Engineer: The target is an OmpH family outer membrane protein from Myxococcia.
Target sequence: MSRRLTTAFVLALTAGVVVPPQAGAAAPAKLERVAVVQIQRVLLETKEGKKARKDLEKTFARNKARLDAKRSELEKKIRDLQRKAPMLSEAKLAERQQALMREQADLEQLAMSLQQEIADKEALLTEKIYRKAAKIVEQIALEEKLQIVFVRGEMTVLYADPRLDITNRVILAYDKKHR
Starting binder: MRRRTEEEWEELIDELAEKVEDGDPYEAFMEAYELILELFASGFPPSSRLGRAAQRVKRRALRRAFR

This is the structural model for those sequences.
Amino acid sequence: MSRRLTTAFVLALTAGVVVPPQAGAAAPAKLERVAVVQIQRVLLETKEGKKARKDLEKTFARNKARLDAKRSELEKKIRDLQRKAPMLSEAKLAERQQALMREQADLEQLAMSLQQEIADKEALLTEKIYRKAAKIVEQIALEEKLQIVFVRGEMTVLYADPRLDITNRVILAYDKKHR
Amino acid sequence: MRRRTEEEWEELIDELAEKVEDGDPYEAFMEAYELILELFASGFPPSSRLGRAAQRVKRRALRRAFR
């Protein structure tokens, strides 16, 4: 008990001078083979992550252009009706105004739908890339015999030695596998 | 190459919030998207005060872009 504690304590405090890895008693598994990963850097720094951002940007621009075109069409109809209103019967004017009110409501519904499409696409692209990154982390863990890998930046990881951070390896492996 | 302080992050978030109101909300949305990831990479996850603030800016940018 005491010999194990002394050796383990020294090993934990003197990384790079881990000497001697004394005879391990039937102690709990050593947590010397752990890693942390900043999984969000996969979205920032991989080729697929950068492509996903560009795809989101393109979809956003397309949806906004579609909405702006519909708004411009409606604005023209409103101006046209204002110009023709003195020439219309009250019944025809009311009918035309009612139709434009319906078009305005449809346009508002379209705007909400196009906005939701952007939010949904962002979530889908993010989930897809994180799932792929998680598989690569698992592969690295098997190769390095890592006992556990934490996502850094969670409330449960207040500190990790930079030598435990495998993020750059994950990014490189991601780009090699997911061209 | 110096890491940003919390105050520097707050300034970036505030500048982006102003861009949502006074600039191009499409550009502000894309910048907020990246800022949230950079905050997370710097130790400020989405659940943190700074992360929540940046997410609010992104959501407002999205709403204003389609208003």

Analyst: Structures and outcomes alike are computed: every change in binding discussed here is a model's prediction, not a laboratory observation.

Engineer: The first trial is E6P + Y26F, with residue 6 on the binder's helix 1 and residue 26 on helix 2. Does this variant bind the target less well than the starting design?

Analyst: No, it is predicted to bind better, by a plain margin. Y26 packs on the target's E57 and F60, and its side chain hydrogen-bonds to the backbone of E57. F26 gives up that bond but packs on L56 as well as E57 and F60. A likely reason is that a purely greasy ring suits L56 and F60. Residue 6 touches nothing steadily before or after, though the trial doesn't separate the two substitutions. Both carry forward, and this is the new incumbent.

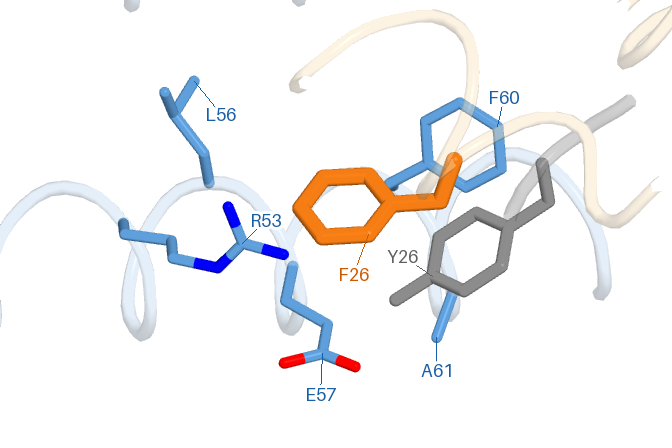
Close-up of Y26F, with the old side chain in gray, the new one in orange and target residues R53, L56, E57, F60 and A61 in blue. Throughout, dashed lines are the polar contacts of just the one model drawn; the description keeps to bonds found in a majority of the models.

Engineer: Next is M30R, also on helix 2. How does it compare with the incumbent in binding?

Analyst: It is predicted to bind far worse, so M30 stays. In the incumbent, M30 packs on the target's R53. With R30 the model finds no binding pose it can trust, so there are no new contacts to read. My inference is that a positive charge is a poor replacement for a greasy side chain here, the more so beside the positively charged R53.

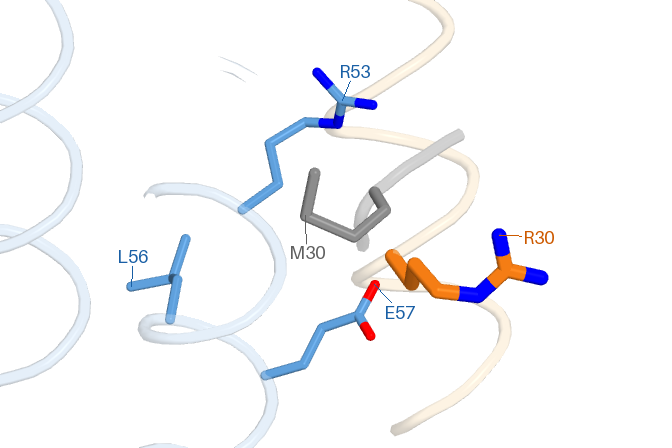
Close-up of M30R, with target residues R53, L56 and E57 drawn.

Engineer: Now Y33P + L37D, two substitutions on helix 2. Is this version a better binder than the incumbent?

Analyst: No, it's predicted to be a much poorer one, and neither substitution is kept. Y33 packs on the target's L44 and E122 and hydrogen-bonds to T126; P33 keeps only slight contact with L43 and E122. L37 packs on Q40, L43 and L44, whereas D37 has just a hydrogen bond to Y130. The binder also shifts on the target, and its E27 and E34 lose their salt bridges with R53. Proline tends to disrupt a helix and aspartate is a poor match for leucines, so either could be to blame; the trial can't say which.

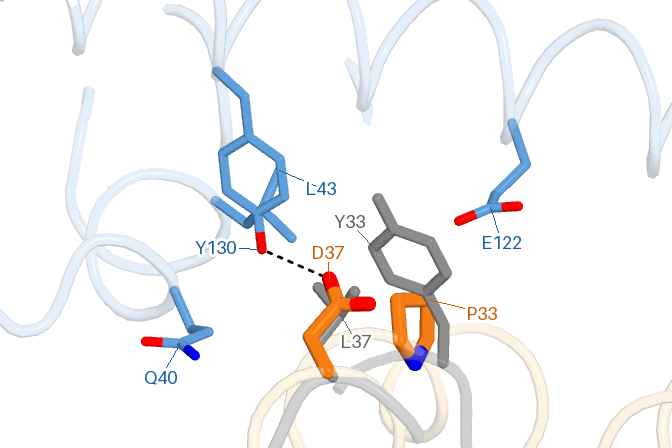
Close-up of Y33P and L37D, with the old binder laid onto the new pose and target residues Q40, L43, E122 and Y130 drawn.

Engineer: F29Y is next, on helix 2. Is it likely to strengthen binding?

Analyst: Yes, likely: the prediction is plainly better, and F29Y joins the incumbent. F29 packs on the target's I118 and E122. Y29 still packs on I118 and now hydrogen-bonds to E122. This substitution is alone, so the gain belongs to it, even though the binder's E27 loses its salt bridge with R53 in this model. The probable advantage is a hydroxyl that gives the charged E122 a polar partner while the ring stays on I118.

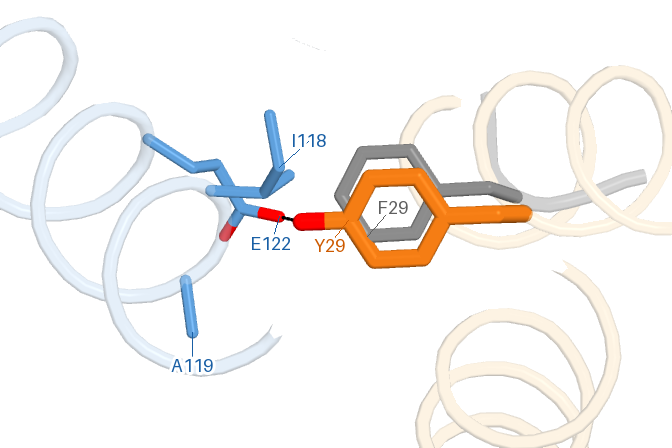
Close-up of F29Y, with target residues I118, A119 and E122 drawn.

Engineer: Then F40E, further along helix 2. Does it bind less well than the incumbent?

Analyst: No, about equally well by prediction, so the incumbent keeps F40. The binder's F40 packs on the target's Q40; E40 packs there too and adds a hydrogen bond to it. Glutamine can partner either kind of side chain, which may be why the exchange comes out even. Elsewhere, Y33 loses its hydrogen bond to T126.

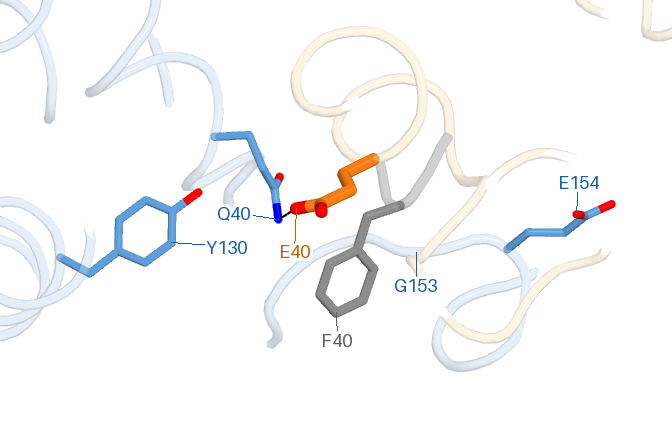
Close-up of F40E, with target residues Q40, Y130, G153 and E154 drawn.

Engineer: The next trial is M30L + F44I, with residue 44 in the loop after helix 2. How does the pair compare with the incumbent?

Analyst: It is predicted to bind better, again plainly, and both substitutions carry forward. M30 packs on the target's R53 and L56; L30 packs on those and on E57. The binder's E27 also regains its salt bridge with R53, though it lies close to the like-charged E57. Residue 44 has no steady contact in either form, so the visible change is at 30, where leucine keeps the surface greasy against L56. The credit still formally belongs to the pair.

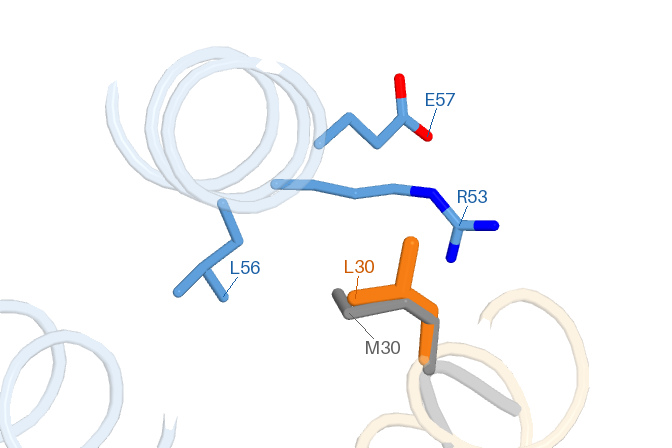
Close-up of M30L, with target residues R53, L56 and E57 drawn.

Engineer: Now R52I + Q55R, both on helix 3. Is this version the better binder?

Analyst: No, the two are predicted to be on par, and the incumbent stands. None of these side chains, old or new, has a steady contact with the target, which fits the lack of effect.

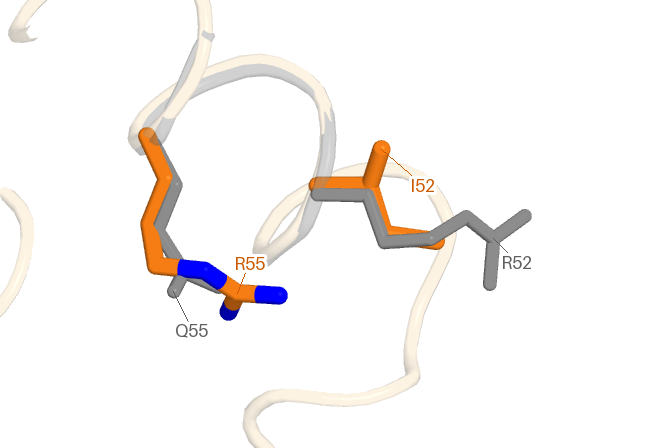
Close-up of R52I and Q55R, with no target residue close enough to be drawn.

Engineer: Next, R67E, at the binder's last residue. Is it likely to strengthen binding?

Analyst: No, it's probably neutral, so R67 remains. R67 hydrogen-bonds through its backbone to the target's K64 and R71, and E67 keeps the bond to R71. Since the backbone makes these contacts, the side chain's charge plausibly matters little.

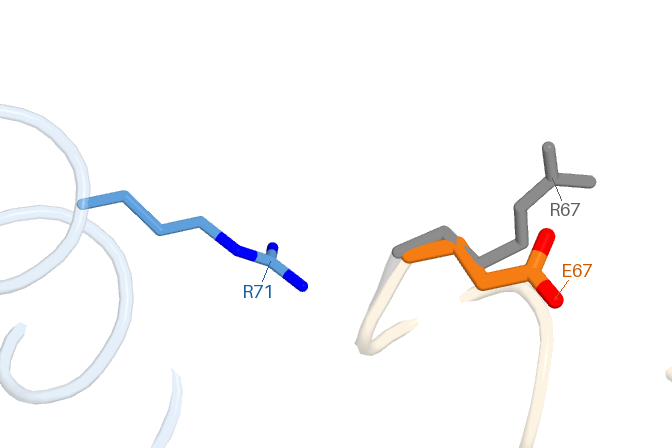
Close-up of R67E, with target residue R71 drawn.

Engineer: L37R + R67Q follows. Does that variant bind less well than the incumbent?

Analyst: Yes, less well by prediction, and it is not kept. L37 packs on the target's Q40, L43 and L44. R37 still does, and adds a hydrogen bond to Q40. Q67 keeps its backbone bond to K64 but not the one to R71, and the binder's A41 loses its contacts with Q38 and Q40. A charge set against two leucines is a reasonable suspect, but the pair isn't separated.

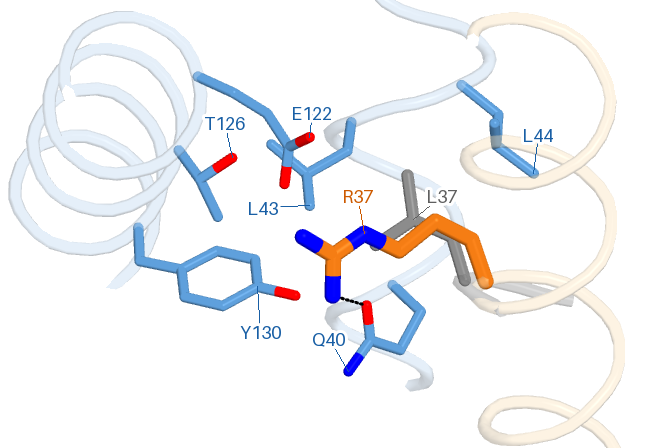
Close-up of L37R, with target residues Q40, L43, L44, E122, T126 and Y130 drawn.

Engineer: Now A41L + P46F, the first on helix 2 and the second in the loop after it. How does it compare with the incumbent?

Analyst: It is predicted to bind far worse, and the incumbent stands. A41 packs on the target's Q38 and Q40, with a backbone hydrogen bond to Q38. In the variant the whole binder sits differently: L41 meets R53 and E57 instead, and F46, replacing a proline that has only slight contact with G153, packs on F60, I118, A119 and E122. The added bulk may favor this other placement, but the contacts alone don't explain why it scores so poorly, or which substitution drives it.

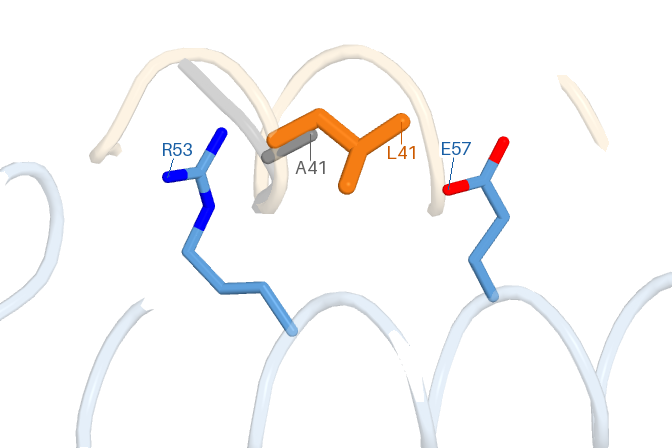
Close-up of A41L, with the old binder laid onto the new pose and target residues R53 and E57 drawn.

Engineer: L30D + R63K is next, on helices 2 and 3. Is it a better binder than the incumbent?

Analyst: No, it's predicted to be a poorer one, so both substitutions are dropped. L30 packs on the target's R53, L56 and E57. D30 forms a salt bridge with R53 but loses that packing, and the binder's E27 loses its own salt bridge with R53. K63 touches Q115 less than R63 does. One new charge pair probably doesn't repay the lost greasy contact, though R63K may contribute.

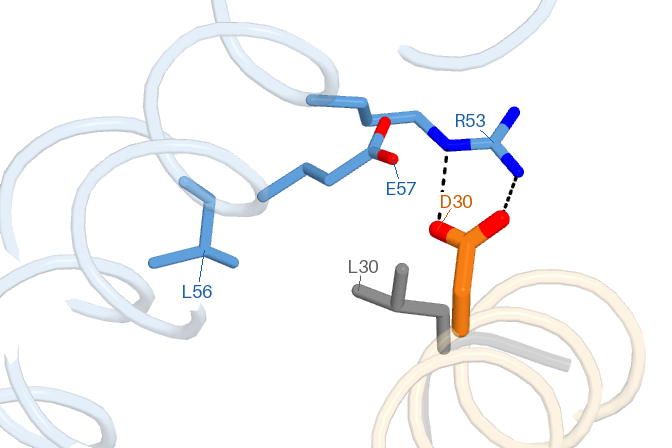
Close-up of L30D, with target residues R53, L56 and E57 drawn.

Engineer: Then E27D + L62F, again on helices 2 and 3. Is this likely to strengthen binding?

Analyst: No, it probably weakens it, and by a large margin; neither is kept. E27 has its salt bridge with the target's R53, and L62 packs on Q115, I118 and A119. The model finds no dependable pose for the variant. Aspartate is shorter than glutamate and phenylalanine bulkier than leucine, so either change could upset the fit.

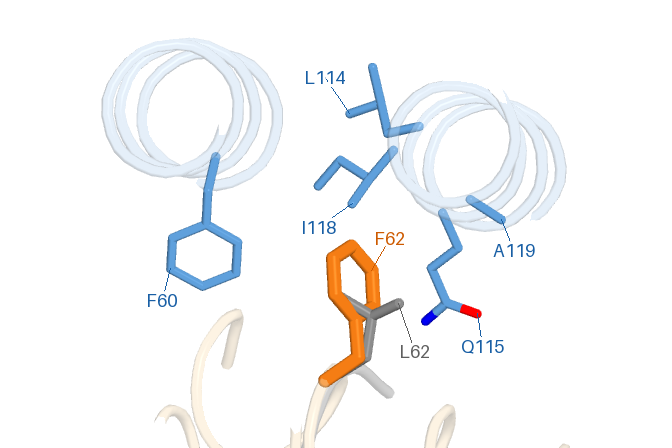
Close-up of L62F, with target residues F60, L114, Q115, I118 and A119 drawn.

Engineer: Now F40I + P45K, with residue 45 in the loop after helix 2. Does the variant bind less well than the incumbent?

Analyst: No, just as well by prediction, so nothing changes in the incumbent. I40 packs on the target's Q40, as F40 does, and also on G153. P45 has only slight contact with G153, and K45 only slight contact with E154 and T156. As with F40E, holding on to the target's Q40 seems to be enough at position 40.

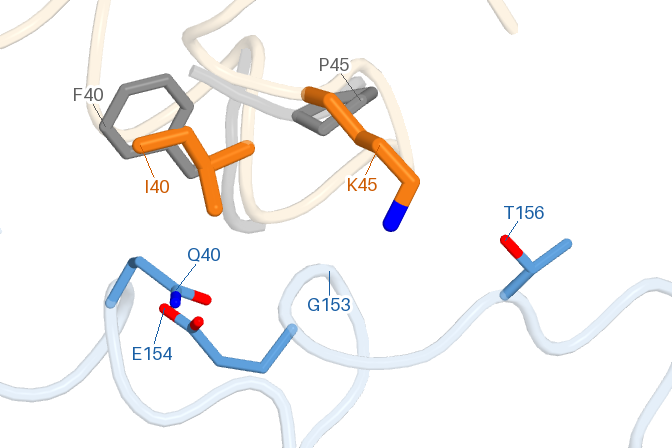
Close-up of F40I and P45K, with target residues Q40, G153, E154 and T156 drawn.

Engineer: S42P comes next, on helix 2. How does it compare with the incumbent?

Analyst: It is predicted to bind worse, so S42 stays. S42 has only slight contact with the target's R152, while P42 packs on I39, L43 and Y130. Yet the binder shifts, and L30 loses L56 while F40 loses the target's Q40. Proline's tendency to disrupt helices probably outweighs its own new contacts.

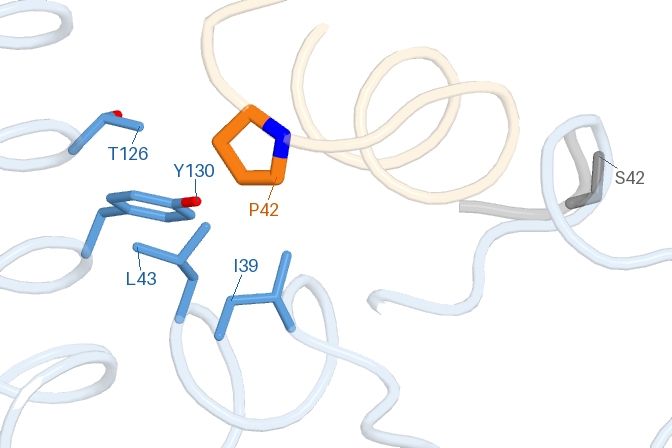
Close-up of S42P, with the old binder laid onto the new pose and target residues I39, L43, T126 and Y130 drawn.

Engineer: Next is R63K + R67E. Is this version the better binder?

Analyst: No, they're predicted to be on par, and the incumbent stands. K63 packs on the target's Q115 as R63 does, and E67 keeps the backbone bond to R71. Lysine is also long and positively charged, which may be why it substitutes smoothly. This makes R63K a less likely culprit in the L30D trial.

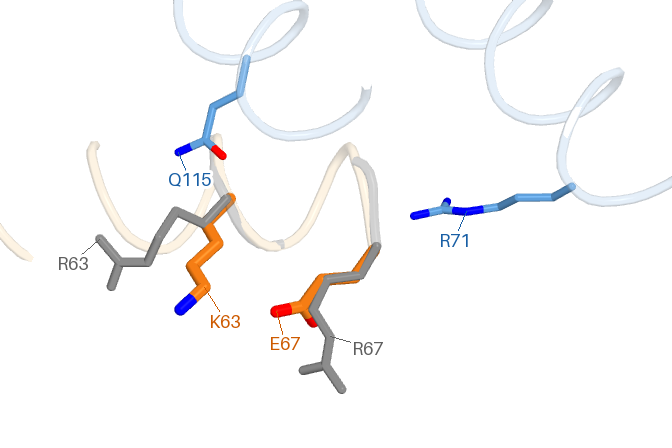
Close-up of R63K and R67E, with target residues R71 and Q115 drawn.

Engineer: Now K58R + R63T, both on helix 3. Is the pair likely to strengthen binding?

Analyst: No, it probably weakens it, so K58 and R63 remain. R58 keeps the salt bridge that K58 makes with the target's E122. T63 trades packing on Q115 for a hydrogen bond to it, and the binder's E27 loses its salt bridge with R53. The shorter threonine may cover Q115 less well, but the pair leaves this open.

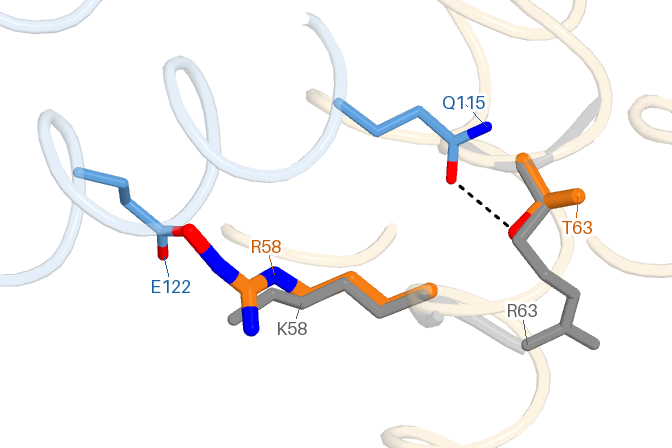
Close-up of K58R and R63T, with target residues Q115 and E122 drawn.

Engineer: And L30E + L62V, on helices 2 and 3. Does it bind less well than the incumbent?

Analyst: Yes, far less well by prediction, and neither is kept. L30 packs on the target's R53, L56 and E57, and L62 on Q115, I118 and A119. The variant has no pose the model trusts. A negative charge at 30, near E57, is a likely problem, but the smaller valine at 62 could share the blame.

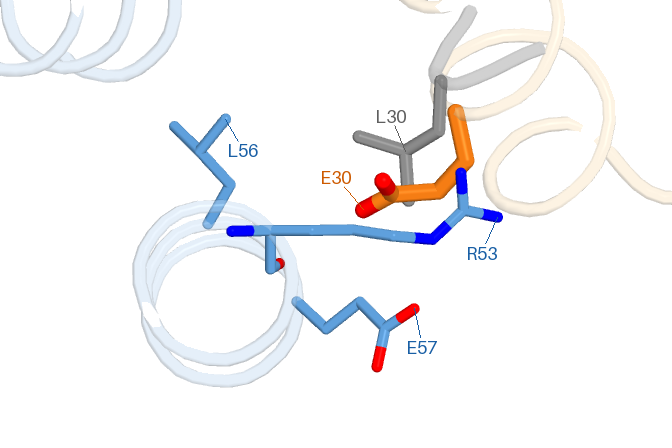
Close-up of L30E, with the variant laid onto the earlier design's pose and target residues R53, L56 and E57 drawn.

Engineer: Which design stands at the end?

Analyst: The incumbent carrying E6P + Y26F + F29Y + M30L + F44I, predicted to bind far better than the starting design.
Final binder: MRRRTPEEWEELIDELAEKVEDGDPFEAYLEAYELILELFASGIPPSSRLGRAAQRVKRRALRRAFR

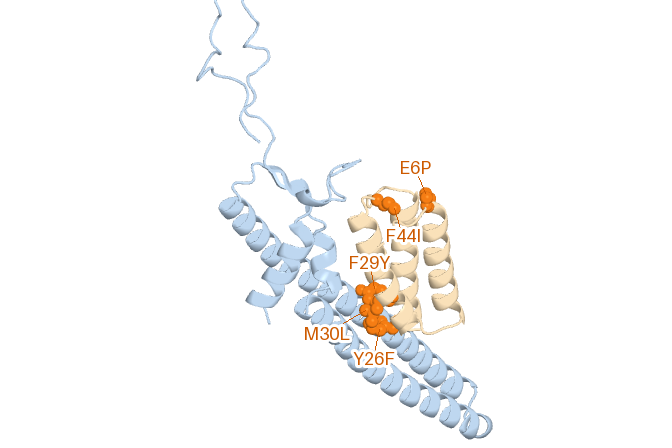
The whole final complex, with the target in pale blue, the binder in pale orange and the side chains that differ from the start as orange spheres.

Engineer: So what does this target want from a binder?

Analyst: The predictions favor a greasy face on helix 2, with polar groups only where the target offers a partner. Position 30 wants an uncharged, greasy side chain against L56: arginine fails there alone, and aspartate and glutamate fail in pairs. Phenylalanine at 26 suits L56 and F60, though it was tried only alongside E6P. Tyrosine at 29 has the clearest support, resting on I118 and bonding to E122.

Y33 and L37 look worth keeping, since every variant that changes them does worse, always with a second substitution present. Position 40 is forgiving, provided the side chain still meets the target's Q40. Proline at 42 is best avoided, and a larger residue at 41 is doubtful.

On helix 3, L62 packs on Q115, I118 and A119, and both variants that replace it collapse, each with another change that could be responsible. F66 packs on F60, L67, L114 and I118, among others, and is untested, as is its neighbor A65. A long, positive side chain at 63 suits Q115. The charges of E27 and E34 toward R53, and of K58 toward E122, are sensible to preserve, though no trial isolates them. At 67 the backbone does the bonding, so the side chain is fairly free.